# Nanobody edits against an Acholeplasmataceae peptidase S24/S26A/S26B/S26C domain-containing protein

Target sequence: MIEKIKAREIFDNLAEILAEQDIKIKISGNSMWPFFIDKKTNVRLTKIKSIKKNNVYLFKYQNNYVLHRLIKIKGETLIFQGDGNNAKEIVDKTALVAELVAFENKRLIYTTNKCYRLKVFLYRLLPRRVVIKLFKRVK

Starting nanobody, numbered sequentially: QVQLQESGGGLVQAGGSLRLSCAASGSTDVIFATGWYRQAPGKQRELVAVIISRSTRYADSVKGRFTISRDNAKNTVYLQMDSLRPEDTAVYYCNAVVFEDTLEDYWGQGTQVTVSS

Co-folded model of the target and the binder:
Amino acid sequence: MIEKIKAREIFDNLAEILAEQDIKIKISGNSMWPFFIDKKTNVRLTKIKSIKKNNVYLFKYQNNYVLHRLIKIKGETLIFQGDGNNAKEIVDKTALVAELVAFENKRLIYTTNKCYRLKVFLYRLLPRRVVIKLFKRVK
Amino acid sequence: QVQLQESGGGLVQAGGSLRLSCAASGSTDVIFATGWYRQAPGKQRELVAVIISRSTRYADSVKGRFTISRDNAKNTVYLQMDSLRPEDTAVYYCNAVVFEDTLEDYWGQGTQVTVSS
């Protein structure tokens, strides 16, 4: 029987590294479509510097780790949703592990980029039914 | 899907050295962390060394004696084990971590390291 404690140990080491430097990873999966593309997008993660709506965070959820967008703040409670998902995740602020500050599909885009932030804002105005239909057409 | 194959284990006298290799195949470009774990008989599996991005971390029990390194061209991670002690006797496992919507782990089959007194 394979023990599952390894994920916890890796994330303890991740937090120590993030205190000193950014970490770049290539993501896979479609939960952050259309902003992050399966097996193409590199993301840059740093230690938590701020908690802002529409930022993307790595956080603990149900004995695993998720990289999704913060869509609502209710005091100490944070509500997340993948850009290409209908499901939501509800966590406490203490679940946060890392903050996404940049990503690269073809070129590097920092999350402070105004054009990017406008695109996120406009995208999040779409009904989830429309979003899911758009995703199905691409795939 | 990532597949991992360890090699390089064996029997060595205390004070000796071994180099373990972990060759990765499949979707290797999405691996963001690779590490070595070990499990001695009757004990829980423990982290030995890990590479996350460009940074390395070691368990206190092996610092200064073991070195983890990566050859990206060969998709292979190495564990150089020097000044081996009988306490280092264990099955050593390679692990790879990817982000496939959530964190996912892949494991090798393990390679036995036995350090004789």

All structures and effects on binding are a prediction model's best guesses, and none has been measured.

## CDR3 and its neighbours

Mutant 1 carries V30L+D101P+E104W. Binder V30 rests on target K26 and K39, binder D101 hydrogen-bonds to target S28, N30 and S31, and binder E104 grazes target N64. The mutant comes out far behind the starting baseline in the prediction. No reliable complex emerges. Proline lacks both the carboxylate and the backbone NH of aspartate, which could matter, but the edits cannot be separated.

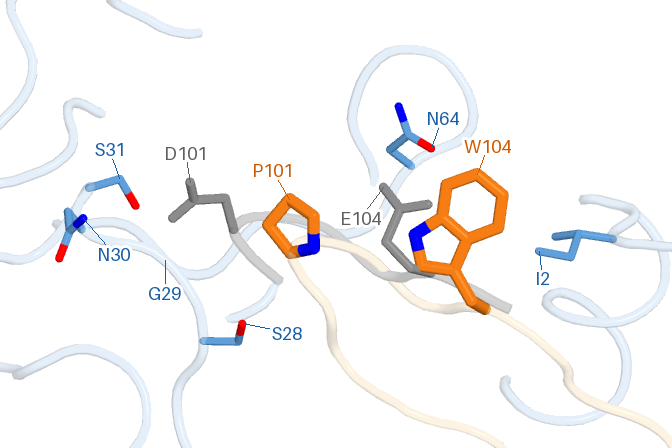
D101P and E104W (old side chains gray, new ones orange) beside target S28, G29, N30, S31 and N64 (blue). Throughout, dashed lines are the polar contacts of just the one model drawn; the text counts only contacts that most of the models share.

Mutant 2 is D101G, at the aspartate bonded to the target's S28–S31 loop. Predicted affinity decreases. Glycine only brushes target S28 and keeps none of the hydrogen bonds, suggesting that the aspartate anchors CDR3 here.

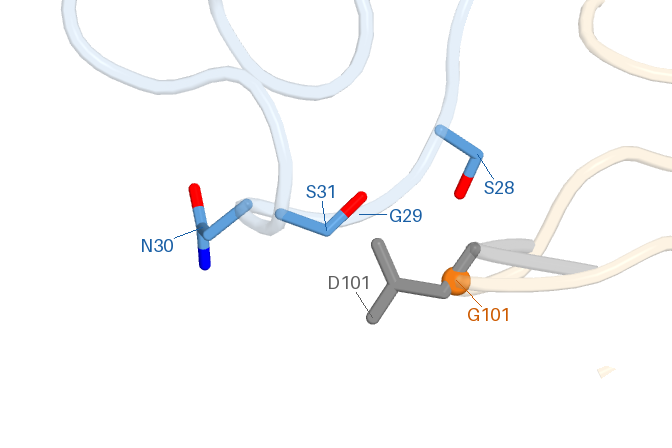
D101G with target S28, G29, N30 and S31.

Mutant 3, L103V, shortens a binder side chain lying against target F11 and Y65. Predicted binding is essentially unchanged, and the baseline stays. Valine retains both aromatic neighbours and a backbone hydrogen bond to target N64, but loses the backbone pairing with target Y65. Either aliphatic residue apparently suits this patch.

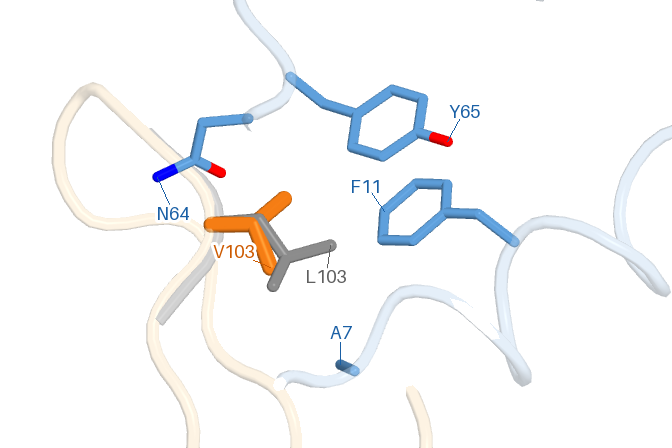
L103V with target A7, F11, N64 and Y65.

Mutant 4, D105E, lengthens a binder residue that contacts target K6. Predicted affinity increases, making this the baseline. Glutamate lies against target A7 and hydrogen-bonds to its backbone, probably because the extra methylene brings the carboxylate within reach.

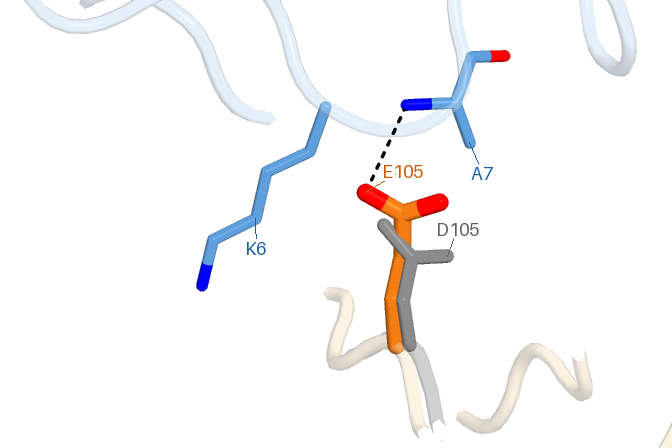
D105E with target K6 and A7.

Mutant 5 combines S55A+E100Y+L103V. Binder S55 contacts target I17 and hydrogen-bonds to target Q21, binder E100 skims target S28, and binder L103 meets target K6, A7, F11 and Y65. The combination comes out ahead in the prediction, and all three edits enter the baseline. Alanine keeps only the I17 contact, valine stays against F11 and Y65, and tyrosine covers target S28 and G29. The ring's added surface may help, though its contribution is not isolated.

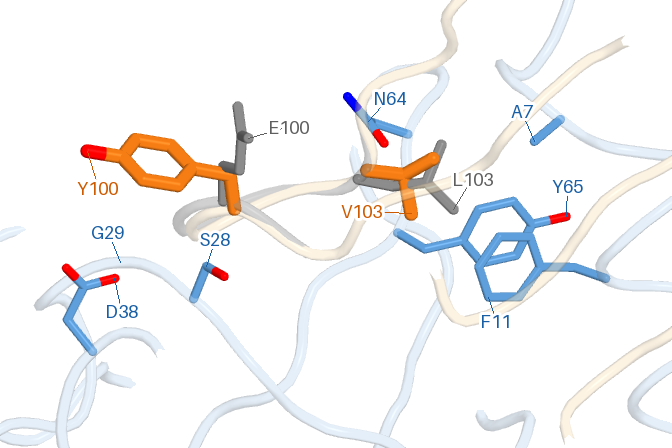
L103V and E100Y with target A7, F11, S28, G29, N64 and Y65.

## Around the target's helix and adjoining strand

Mutant 6 carries F32L+A33V+E104Y. Binder F32 sits against target F11 and I25, while binder A33 and E104 lightly touch target I10 and K6, respectively. These edits are predicted to impair binding severely. The model cannot place the nanobody with confidence, so no contacts are available to explain why.

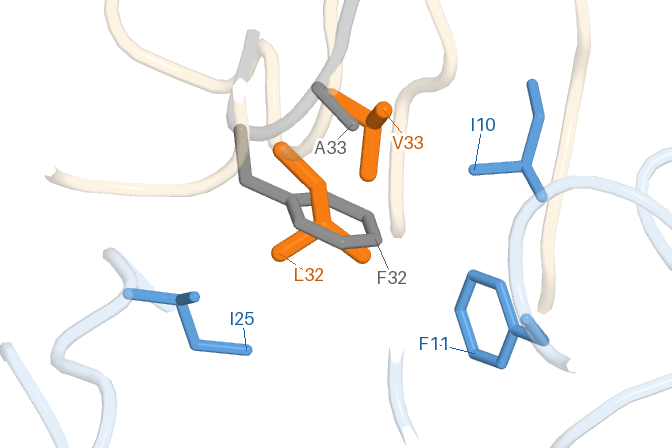
F32L and A33V with target I10, F11 and I25.

Mutant 7, F32L+Y100K+E105D, changes the binder's contacts with target F11 and I25, S28 and G29, and K6 and A7, respectively. Predicted affinity decreases sharply. Leucine keeps the phenylalanine's partners, but lysine no longer reaches target G29, and aspartate loses target K6 and the hydrogen bond to target A7. That last loss fits mutant 4, although all three edits may contribute.

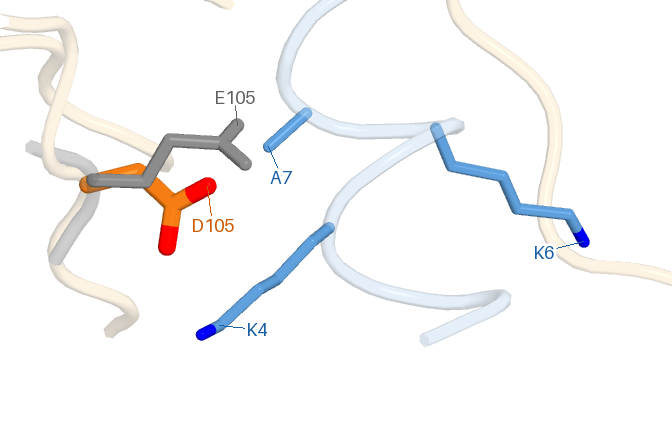
E105D with target K4, K6 and A7.

In mutant 8, F32Q+I52T+V98T, the binder loses the ring against target F11 and I25, the isoleucine against target L14 and I17, and a valine grazing target S28. It comes out far behind in the prediction. Its placement is uncertain, but polar groups at binder positions 32 and 52 plausibly suit their hydrophobic neighbours poorly.

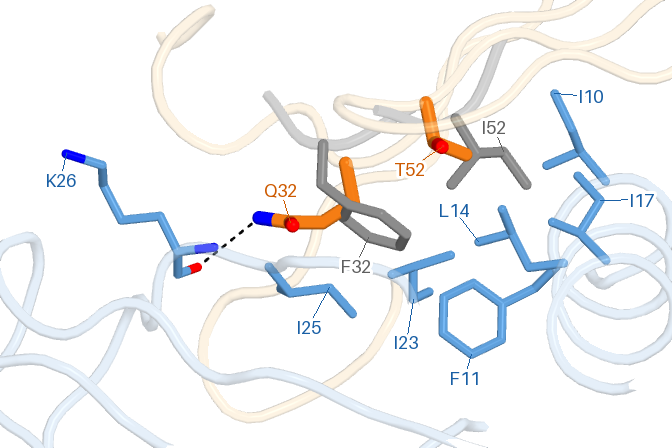
I52T and F32Q with target I10, F11, L14, I17, I23 and I25.

Mutant 9 is F32V+S53V+D101S. Binder F32 meets target F11 and I25, binder S53 meets target I23, and binder D101 bonds to the target's S28–S31 loop. Predicted affinity decreases steeply, with no dependable binding arrangement. Losing the aspartate may be part of the cause, as mutant 2 suggests.

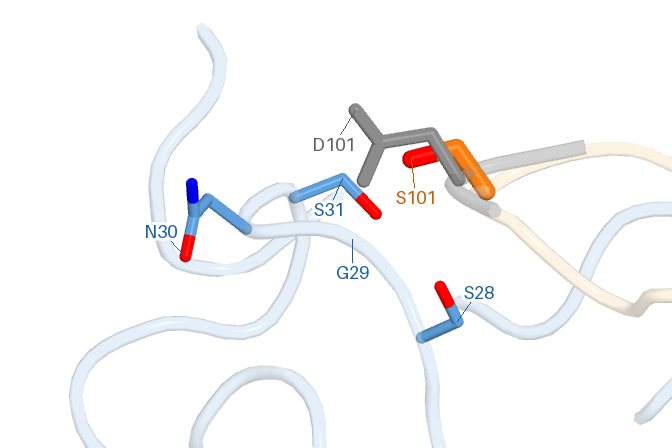
D101S with target S28, G29, N30 and S31.

Mutant 10 carries S27E+V30P+I52W. Binder S27 is marginally in contact with target K39, binder V30 rests on that lysine, and binder I52 lies against target L14 and I17. The set is predicted to impair binding greatly. The complex is too uncertain to interpret, though tryptophan might crowd the helix or proline distort CDR1.

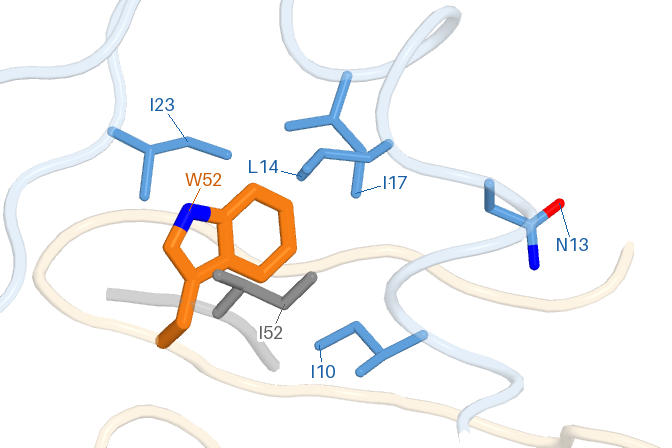
I52W with target I10, N13, L14, I17 and I23.

Mutant 11, F32Y+I52F+V103F, enlarges the binder side chains facing target F11 and I25, L14 and I17, and K6, F11 and Y65, respectively. It falls far behind in the prediction, again without a credible complex. These hydrophobic sites may have little room for added bulk.

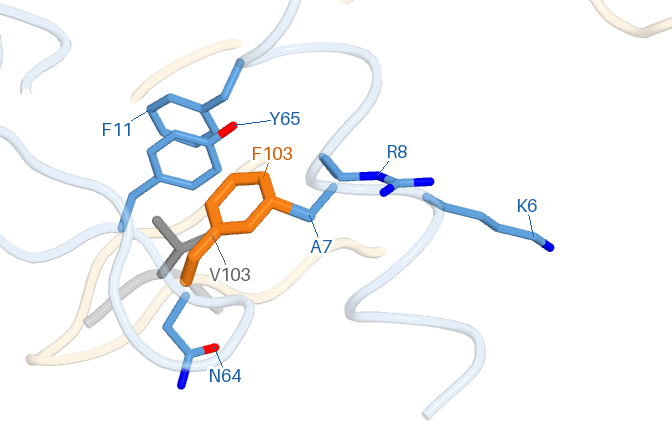
V103F with target K6, A7, F11, N64 and Y65.

## The K26–S28 strand and the helix face

Mutant 12 combines V30D+V98Y+T102Q, at binder residues that contact target K39, S28 (faintly) and N64, respectively. Predicted affinity decreases greatly. Aspartate gains a salt bridge with target K39 and a hydrogen bond to target S28, tyrosine finds no lasting partner, and glutamine stays against target N64. These contacts do not explain the drop, and a new salt bridge is evidently no guarantee of a predicted gain.

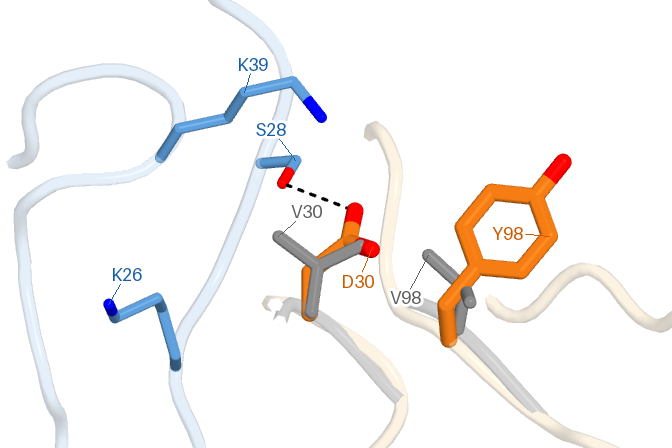
V30D and V98Y with target K26, S28 and K39.

Mutant 13 is V30L+S53D+F99L. Binder V30 touches target K39 and binder S53 touches target I23. Binder F99 pairs with the backbone of target S28 and lies against target L58, Y65, V66 and L67. The edits are predicted to improve binding and together form the new baseline.

Binder L30 now spans target K26, S28 and K39, and binder D53 adds a hydrogen bond to the backbone of target K24. Binder L99 keeps only L67 of its hydrophobic partners but gains a further hydrogen bond to target S28. A closer fit along this strand may outweigh the lost ring contacts, though no single edit can be credited. V30L also appeared in mutant 1, so that loss more likely reflects the accompanying edits or the different baseline.

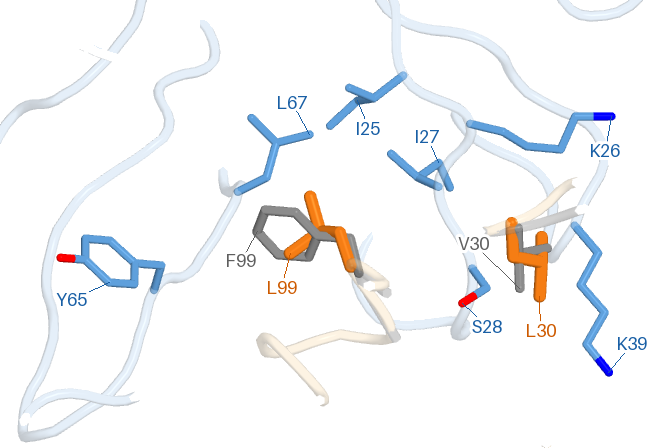
F99L and V30L with target K26, S28, K39, Y65 and L67.

Mutant 14, V103E, puts a charge where the binder meets target K6, F11 and Y65. Predicted affinity decreases drastically. Glutamate holds no persistent target contact, and binder L30 also loses target K26 and S28. A carboxylate is probably costly to bury against the aromatic rings that accommodate leucine or valine.

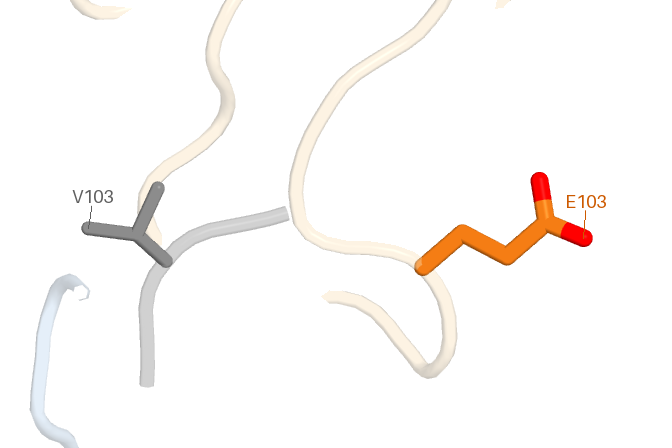
V103E, with the old binder superimposed on the new pose and no target residue near enough to draw.

Mutant 15 carries G35W+V50N+I52N. Binder G35 just reaches target I10, binder V50 contacts target I10 and N13, and binder I52 contacts target L14, I17 and I23. It comes out far behind in the prediction. The nanobody shifts: tryptophan meets target K6, E9, I10 and N13, both asparagines hydrogen-bond to target N13, and binder L30 loses its partners. Added bulk and polarity probably disrupt the fit along the helix.

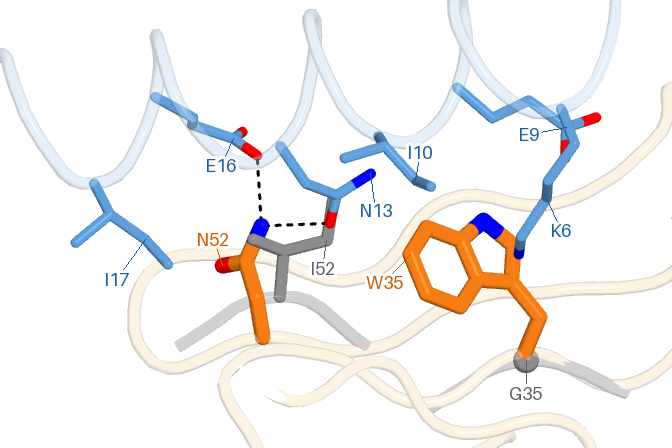
I52N and G35W, with the old binder superimposed on the new pose, beside target K6, E9, I10, N13, E16 and I17.

## The interface as a whole

The best design is mutant 13, carrying V30L+S53D+S55A+F99L+E100Y+L103V+D105E. Its complex is confidently modelled, and it comes out far ahead of the starting nanobody in the prediction.

Final sequence: QVQLQESGGGLVQAGGSLRLSCAASGSTDLIFATGWYRQAPGKQRELVAVIIDRATRYADSVKGRFTISRDNAKNTVYLQMDSLRPEDTAVYYCNAVVLYDTVEEYWGQGTQVTVSS

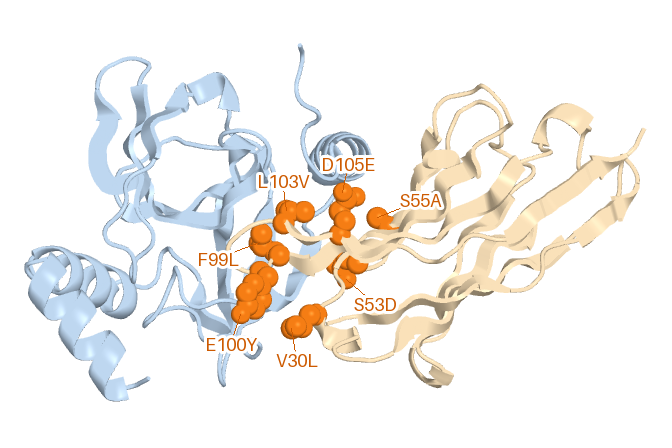
The final complex, with the target pale blue, the binder pale orange and side chains changed from the start as orange spheres.

Single edits give the clearest guidance. The predictions favor aspartate at binder position 101 for the target's S28–S31 loop, valine or leucine at 103 against target F11 and Y65, and glutamate at 105 to reach the backbone of target A7.

Combined edits give less certain support to binder L30, D53, L99 and Y100 along target I23–G29, and to binder A55 beside target I17. The predictions also favor keeping binder F32 and I52 on the hydrophobic surface formed by target F11, L14, I17 and I25. Every mutant altering either falls far behind, although always with other edits present.

The changes to avoid, on these predictions, are removing the aspartate at binder position 101, placing a carboxylate at 103, and probably adding bulk or polarity where the binder meets the target's hydrophobic helix face.